The target is a DUF1566 domain-containing protein from Pseudomonadota, and the sequence used here may cover just one of its domains.

Target sequence: MQQIRIPPLAEGEIYLCGLVNATGDVTHTILLPAEAEKRLSWPDAMEWAKSLNADLPTRAELVIAFEQHRSQFKEAAYWSNTPDADPEYAGWAWYQIFYDGKNDTSRGYELRARAVRRLTI

The starting design is a minibinder of 79 residues: MRIDVKNAESEEEAEFLEKRALQIAASNGIELDPSSKIEVIADPGLKGGKREVQVIVEKDDKEYLLPFTIDADEEAEAQ

Predicted structure:
């Protein structure tokens, strides 16, 4: 029986999830303690995460965060790094609402942002 | 109570958006008090022929996202 081990976490980090690809690689996603000081546009939120050598969570990772780590987020909406798949909506991105679990896309909103780092083993 | 409106194209539009934001907060059962804050951001683009407007109401440690849409004809009448 193979056992998947969580990588070492720094102070304030929280293990978010591990996703296994078709070749059996595991990508571990770790929630960083950092949160943007104010609501940001999507481009600014992406740049904020990049300035930390980090990323925004994916749409899928935010759904997992809502289901399993809801208390780690403000009761507010948070940006993902996931653009709207419809090419007519270029520049639109998914966000996750943490007080009710709904999600949708927007272009013109300013929303909260949290950062993650990933490690593939 | 503080209301901040961004990206309004005119003072008349800002007043329209402020009134609609207050109506949307009330229709969602949110009781506003002097410490409540409302931020309104109008999206210059259209989605399905309608302009999307973000409303954030900050109350009791929650940030309610209460968006609404207006179509071009409704916005023009407000001007």
């Amino acid at each position: 029986m193979q056992q998947i081990r969580i990588p070492p976490l720094a102070e304030g980090e929280i293990y978010l999830c591990g996703l296994v690809n078709a070749t059996g690689d595991v990508t571990h996603t770790i929630l960083l303690p950092a949160e943007a000081e104010k609501r940001l546009s999507w481009p600014d939120a992406m740049e904020w995460a990049k300035s930390l050598n980090a990323d925004l969570p994916t749409r899928a990772e935010l759904v997992i965060a809502f289901e399993q780590h809801r208390s780690q987020f403000k009761e507010a909406a948070y940006w993902s790094n996931t653009p709207d798949a419809d090419p007519e909506y270029a520049g639109w991105a998914w966000y996750q609402i943490f007080y009710d679990g709904k999600n949708d896309t927007s272009r013109g909103y300013e929303l909260r942002a949290r950062a993650v780092r990933r490690l593939t083993i | 109570m503080r209301i901040d409106v961004k990206n309004a194209e005119s003072e008349e539009e800002a007043e329209f958006l402020e009134k609609r934001a207050l109506q949307i907060a009330a229709s969602n059962g949110i009781e506003l008090d002097p410490s409540s804050k409302i931020e309104v951001i109008a999206d210059p683009g259209l989605k399905g022929g309608k302009r999307e407007v973000q409303v954030i109401v900050e109350k009791d440690d929650k940030e309610y996202l209460l968006p609404f849409t207006i179509d071009a004809d409704e916005e023009a009448e407000a001007q």

The site on the target spans strands and loops. It includes aromatic residues (Y89, W92, Y95, Y99, Y109), arginines (R39, R107, R112) and glutamates (E75, E88, E110). All structures and effects on binding below come from computer prediction and are presumably fair guesses, but none has been measured. Every mutation is in the binder.

## Loop position 48

What does G48K do in a loop of the starting design?

Predicted binding is essentially unchanged. The glycine has no steady contact with the target, and the lysine only grazes the target's E88. The charges are complementary, but so light a touch seems to add little. The starting design stays.

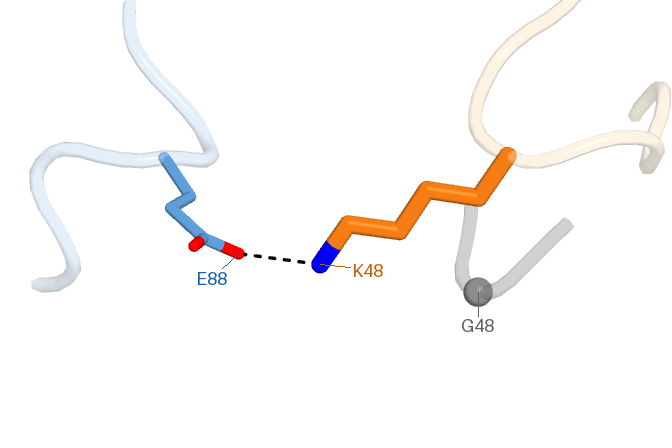
G48K near the target's E88, with the old binder laid onto the new pose, the old side chain in gray, the new one in orange and target residues in blue. Dashes in these pictures mark polar contacts in a single prediction; the text goes by what most predictions agree on, which may be fewer bonds.

## Positions 39, 48 and 62

How does G48K fare together with E39H in strand 2 and K62I in strand 4?

This variant is superior by the score, and all three mutations are carried forward. The binder's E39 forms a salt bridge with the target's R39 but sits near the like-charged E110. Histidine removes that repulsion while lying against the target's R39 and hydrogen bonding to it. I62 gives up the lysine's salt bridge with the target's E75, but still rests against it and also reaches Y99. The binder's K48 remains peripheral, while its K47 gains a hydrogen bond to the backbone of the target's E88. Since G48K alone does little, the other two mutations probably matter, though their shares cannot be separated.

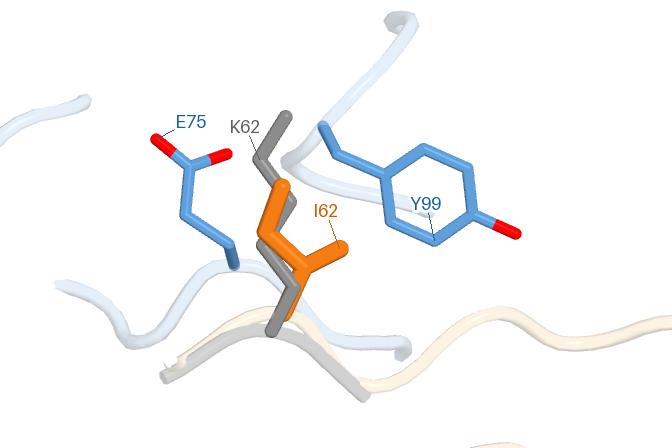
K62I with the target's E75 and Y99.

## A shorter acid at 63

Does E63D, in strand 4, change anything?

The score hardly moves, so E63 stays. Aspartate keeps the salt bridges to the target's R39 and R112, the backbone hydrogen bond with E75 and the contact with A76, although the binder's Y64 slips off the target's Y99. Either acid apparently reaches both arginines.

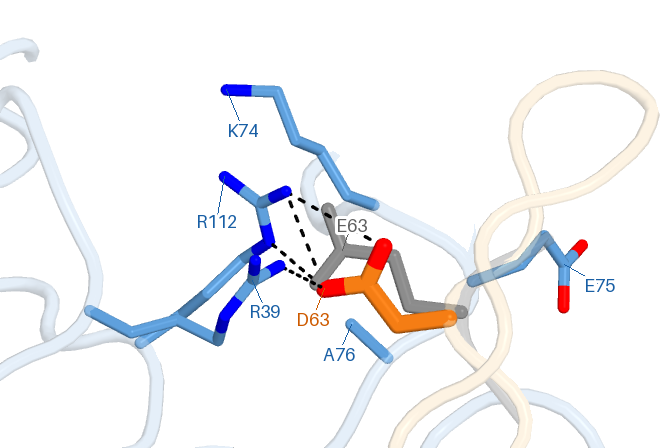
E63D with the target's R39, K74, E75, A76 and R112.

## Loop position 45

What follows from the loop mutation G45H?

Predicted binding stays level, and the mutation is dropped. Like the glycine, histidine only brushes the target's R107. The binder's E52 gains hydrogen bonds to the target's S106 and the backbone of G108, without evident benefit.

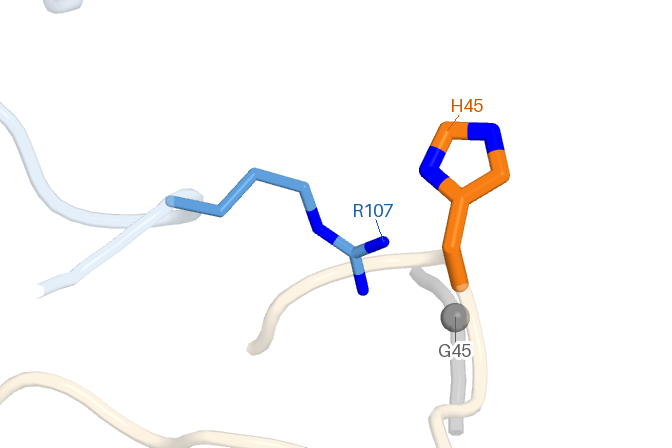
G45H beside the target's R107.

## Loop position 47

How does K47H, in the same loop, compare?

Predicted binding is stronger, and this becomes the best design so far. Both side chains lie against the target's Y89 and W92, and histidine loses the lysine's hydrogen bond to the backbone of E88. Nearby, the binder's D43 now meets the target's G108, the backbone of G45 bonds to R107, and E52 bonds to S106. A flat ring may suit the two aromatics better than a flexible lysine, helping the whole loop settle.

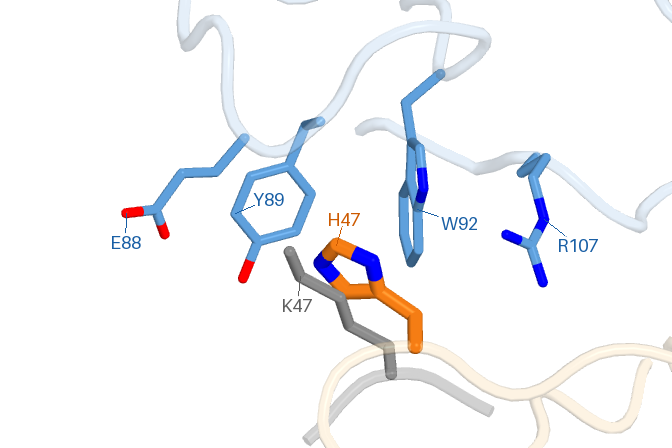
K47H with the target's E88, Y89, W92 and R107.

## Positions 46, 63 and 65

What if L46E in the loop joins E63S and L65Y in strand 4?

The variant is far inferior by the score and is discarded. It has no reliable predicted placement, so only the old contacts offer clues. Serine cannot replace the salt bridges to the target's R39 and R112, and tyrosine may crowd the space by Y95 and Y109 that leucine fills. The binder's L46 has little contact to lose. Which mutation is responsible remains open.

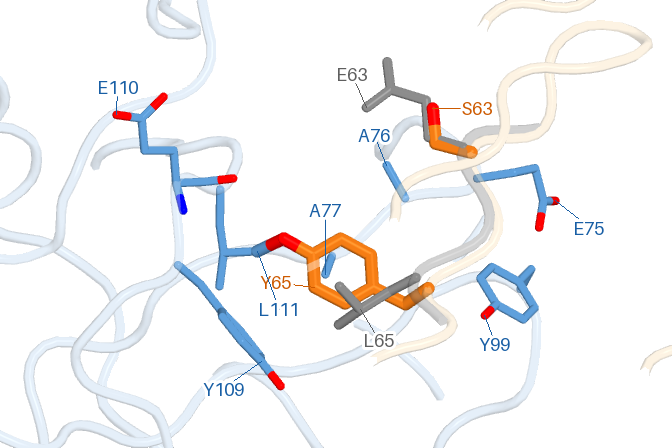
L65Y and E63S with target residues including E75, A76, Y99 and Y109.

## Position 41

What is the effect of I41H in strand 2?

It makes no real difference to the score, and I41 stays. Histidine keeps the contact with the target's E110 and bonds to the backbone of G108. The binder's K48 and L65 gain contacts with the target's E88 and L111, but its H39 loses the hydrogen bond to R39. Gains and losses may cancel.

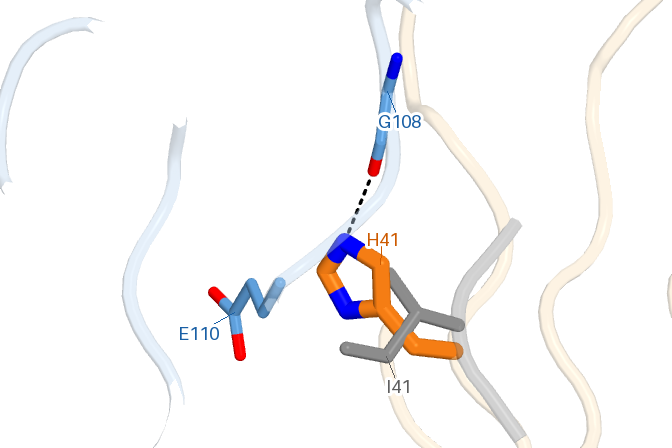
I41H with the target's G108 and E110.

## Position 67

How does P67R fare in strand 4?

Predicted binding is neither stronger nor weaker, so proline remains. Arginine still leans on the target's Y109 and adds a salt bridge to D104, while the binder's L65 reaches L111. However, the contacts with the target's S106, R107 and G108 that arrived with K47H disappear, perhaps offsetting the new bridge.

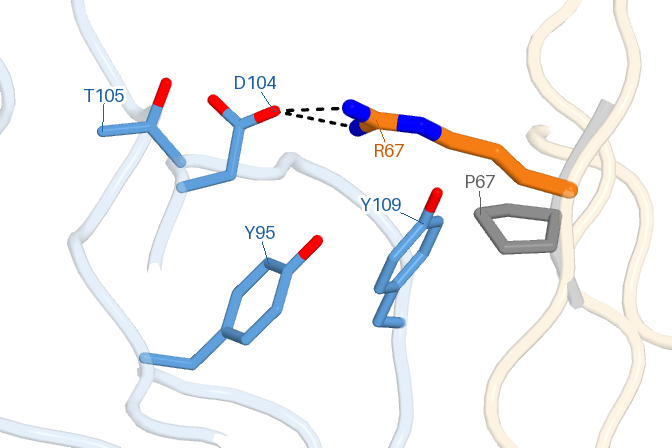
P67R with the target's Y95, D104, T105 and Y109.

## Positions 46 and 52

What comes of pairing L46K in the loop with E52R in strand 3?

The pair is on a par with the best design so far and is not kept. The binder's E52 touches the target's W92, S106 and Y109, and hydrogen bonds to S106 and the backbone of R107 and G108. Arginine keeps the W92 contact and bonds to Y109 instead. The backbone of the binder's K46 bonds to R107, while D43 and G45 lose their contacts with G108 and R107. The glutamate's network seems replaceable, at least in this pairing.

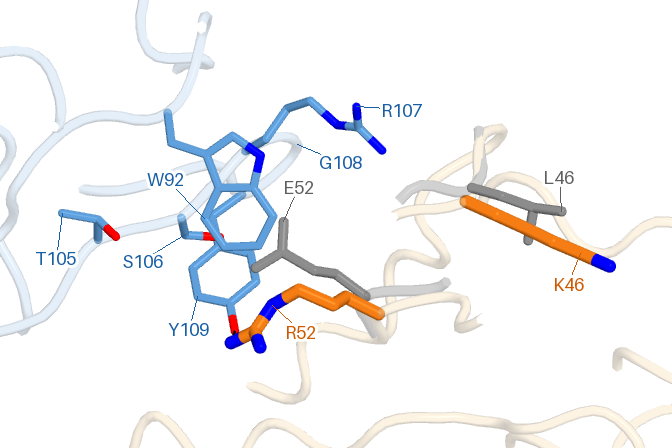
E52R and L46K with the target's W92 and T105 through Y109.

## Position 63 revisited

Does E63D behave differently now that H47 is present?

Again the score is about even, and E63 is retained. Aspartate makes the same contacts, including both salt bridges to the target's arginines. Some binder contacts with the target's S106, R107 and G108 fade, at no apparent cost.

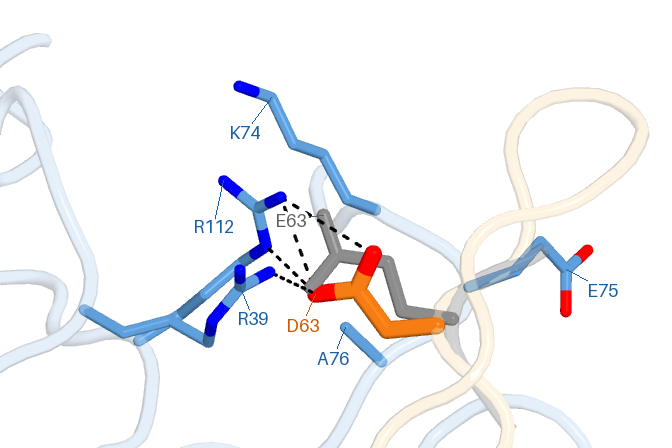
E63D amid the target's R39, K74, E75, A76 and R112.

## Positions 47 and 52

What happens with H47F in the loop and E52N in strand 3?

Predicted binding holds steady, and neither mutation is adopted. Phenylalanine lies against the target's Y89 and W92 as histidine does, consistent with a ring suiting this spot. Asparagine loses the glutamate's hydrogen bonds and merely skims W92, and the binder's D43 and G45 lose their contacts with G108 and R107. The contacts do not explain why these losses cost so little.

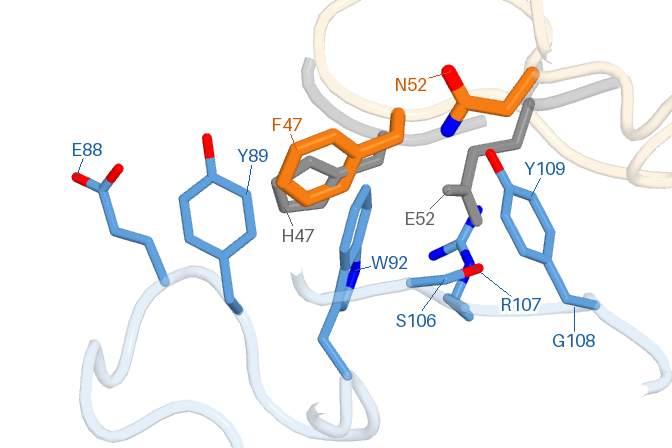
E52N and H47F with target residues including Y89, W92, S106 and Y109.

## Positions 41 and 67

How do I41L in strand 2 and P67G in strand 4 work together?

Together they give stronger predicted binding, and both enter the best design so far. Leucine rests on the target's E110 as isoleucine does, while glycine gives up most of the proline's contact with Y109. The binder's H39 loses its hydrogen bond to the target's R39, but L65 gains contacts with A77 and L111. Removing proline may let strand 4 seat that leucine more fully. Still, P67R brings no gain, and neither mutation here is tested alone.

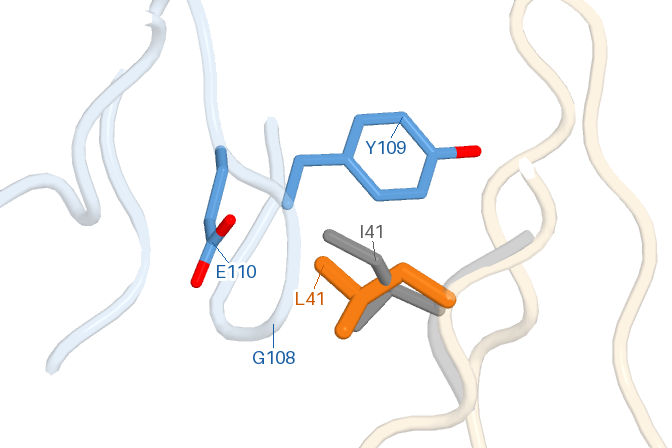
I41L with the target's G108, Y109 and E110.

## Loop position 46

What does L46P do to the loop?

The score is much the same, so leucine stays. The proline's backbone accepts a hydrogen bond from the target's R107, which the leucine hardly contacts. As with lysine here, that bond comes with no clear gain.

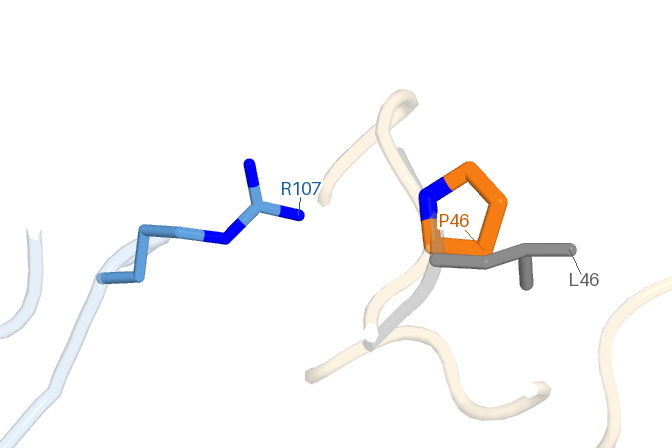
L46P beside the target's R107.

## Positions 6, 47 and 63

What results from K6L in strand 1, H47Y in the loop and E63F in strand 4?

Predicted binding is much weaker, and the variant is set aside. The binder adopts a different pose, with L6 on the target's V63, Y47 on P87, and F63 against I64 and Q68 and backbone-bonded to V20. Gone are the binder's salt bridges from K6 to the target's E110 and from E63 to R39 and R112. Losing these charge pairs plausibly unseats it, though no single mutation can be blamed.

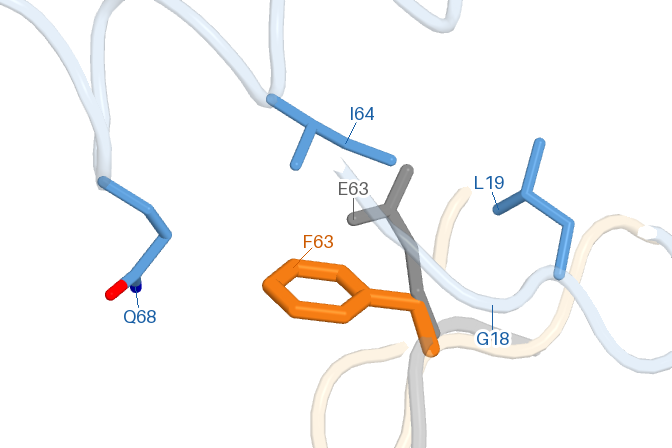
E63F with the target's G18, L19, I64 and Q68, the old binder laid onto the new pose.

## Positions 41, 52 and 53

How does L41M in strand 2 combine with E52Q and V53F in strand 3?

The combination is inferior by the score and is not kept. Methionine touches the target's Y109 as well as E110. Glutamine loses the glutamate's hydrogen bonds and only grazes W92, while position 53 has scant contact with Y109 either way. Asparagine at 52 sheds the same bonds without a drop, so the contacts leave this result unexplained. The bulky phenylalanine might disturb the binder itself.

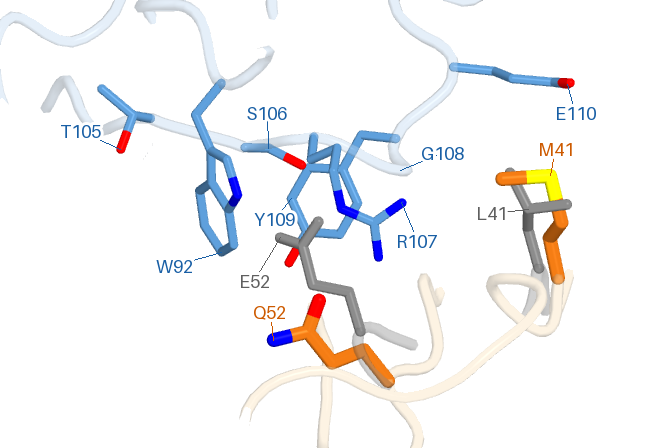
E52Q and L41M with the target's W92 and T105 through E110.

## Loop position 61

Does the loop mutation D61G matter?

Predicted binding shows no appreciable change, and D61 stays. Both residues sit at the fringe of the target's E75. The binder's E58 loses its salt bridge to the target's R39, which suggests that this bridge is dispensable while E63 is present.

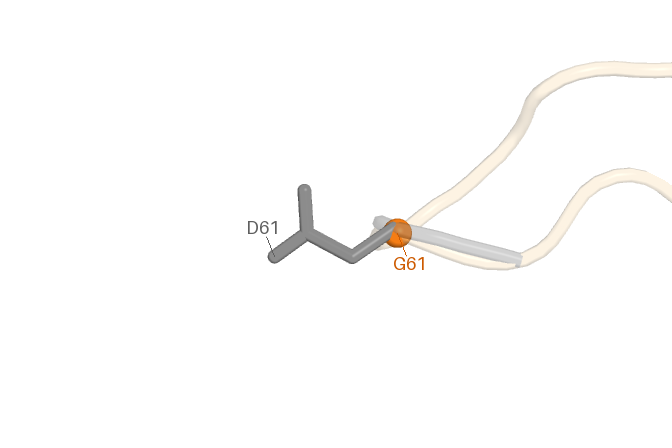
D61G, with no target residue close enough to be drawn.

## Positions 58 and 63

What happens with E58R in strand 3 and E63R in strand 4?

The variant is greatly inferior by the score and is dropped, with no dependable pose predicted. Both glutamates pair with the target's R39, and E63 also pairs with R112. Arginines would turn those attractions into repulsions, the likely cause of the decline.

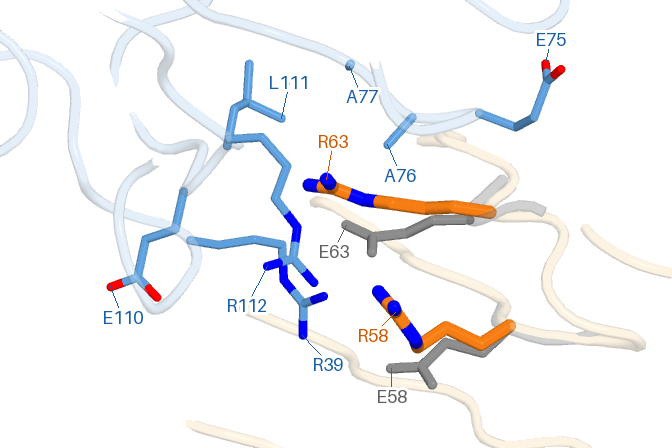
E63R and E58R laid onto the earlier design's pose, with target residues including R39, E75 and R112.

## What the predictions favor

The best design overall carries E39H, I41L, K47H, G48K, K62I and P67G. It is far superior to the start by the score, and its interface is predicted with confidence.

Final sequence: MRIDVKNAESEEEAEFLEKRALQIAASNGIELDPSSKIHVLADPGLHKGKREVQVIVEKDDIEYLLGFTIDADEEAEAQ

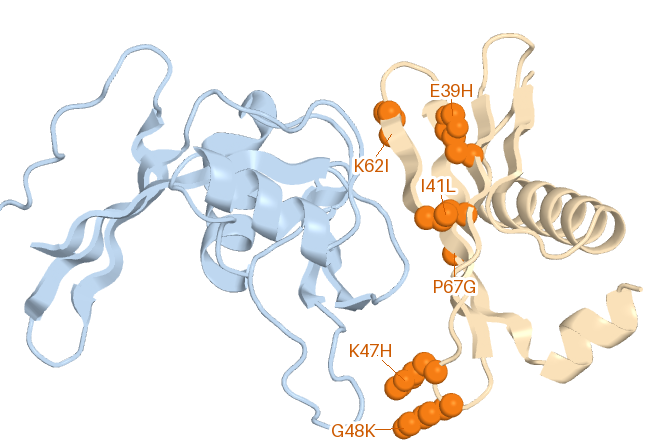
The whole final complex, with the target pale blue, the binder pale orange and side chains that differ from the start as orange spheres.

The predictions favor an acid, glutamate or aspartate, at binder position 63, facing the target's R39 and R112. Every variant lacking it fares far worse, although each also carries other mutations. Around it, strand 4 presents I62 and Y64 to the target's Y99, and L65 to A77, Y95, Y109 and L111, so hydrophobic side chains appear to suit this stretch. Position 47 favors a ring such as histidine against the target's Y89 and W92.

The binder's K6, D43, K48 and E58 supply further salt bridges, to the target's E110, R107, E88 and R39 respectively. Leucine at 41 and glycine at 67 are favored as a pair, while positions 45, 46 and 61 offer little in the variants tried. The changes to avoid are removing or reversing the negative charge facing the target's R39 and R112 and, less certainly, returning an acid to binder position 39 beside E110 or adding bulk at 53 or 65.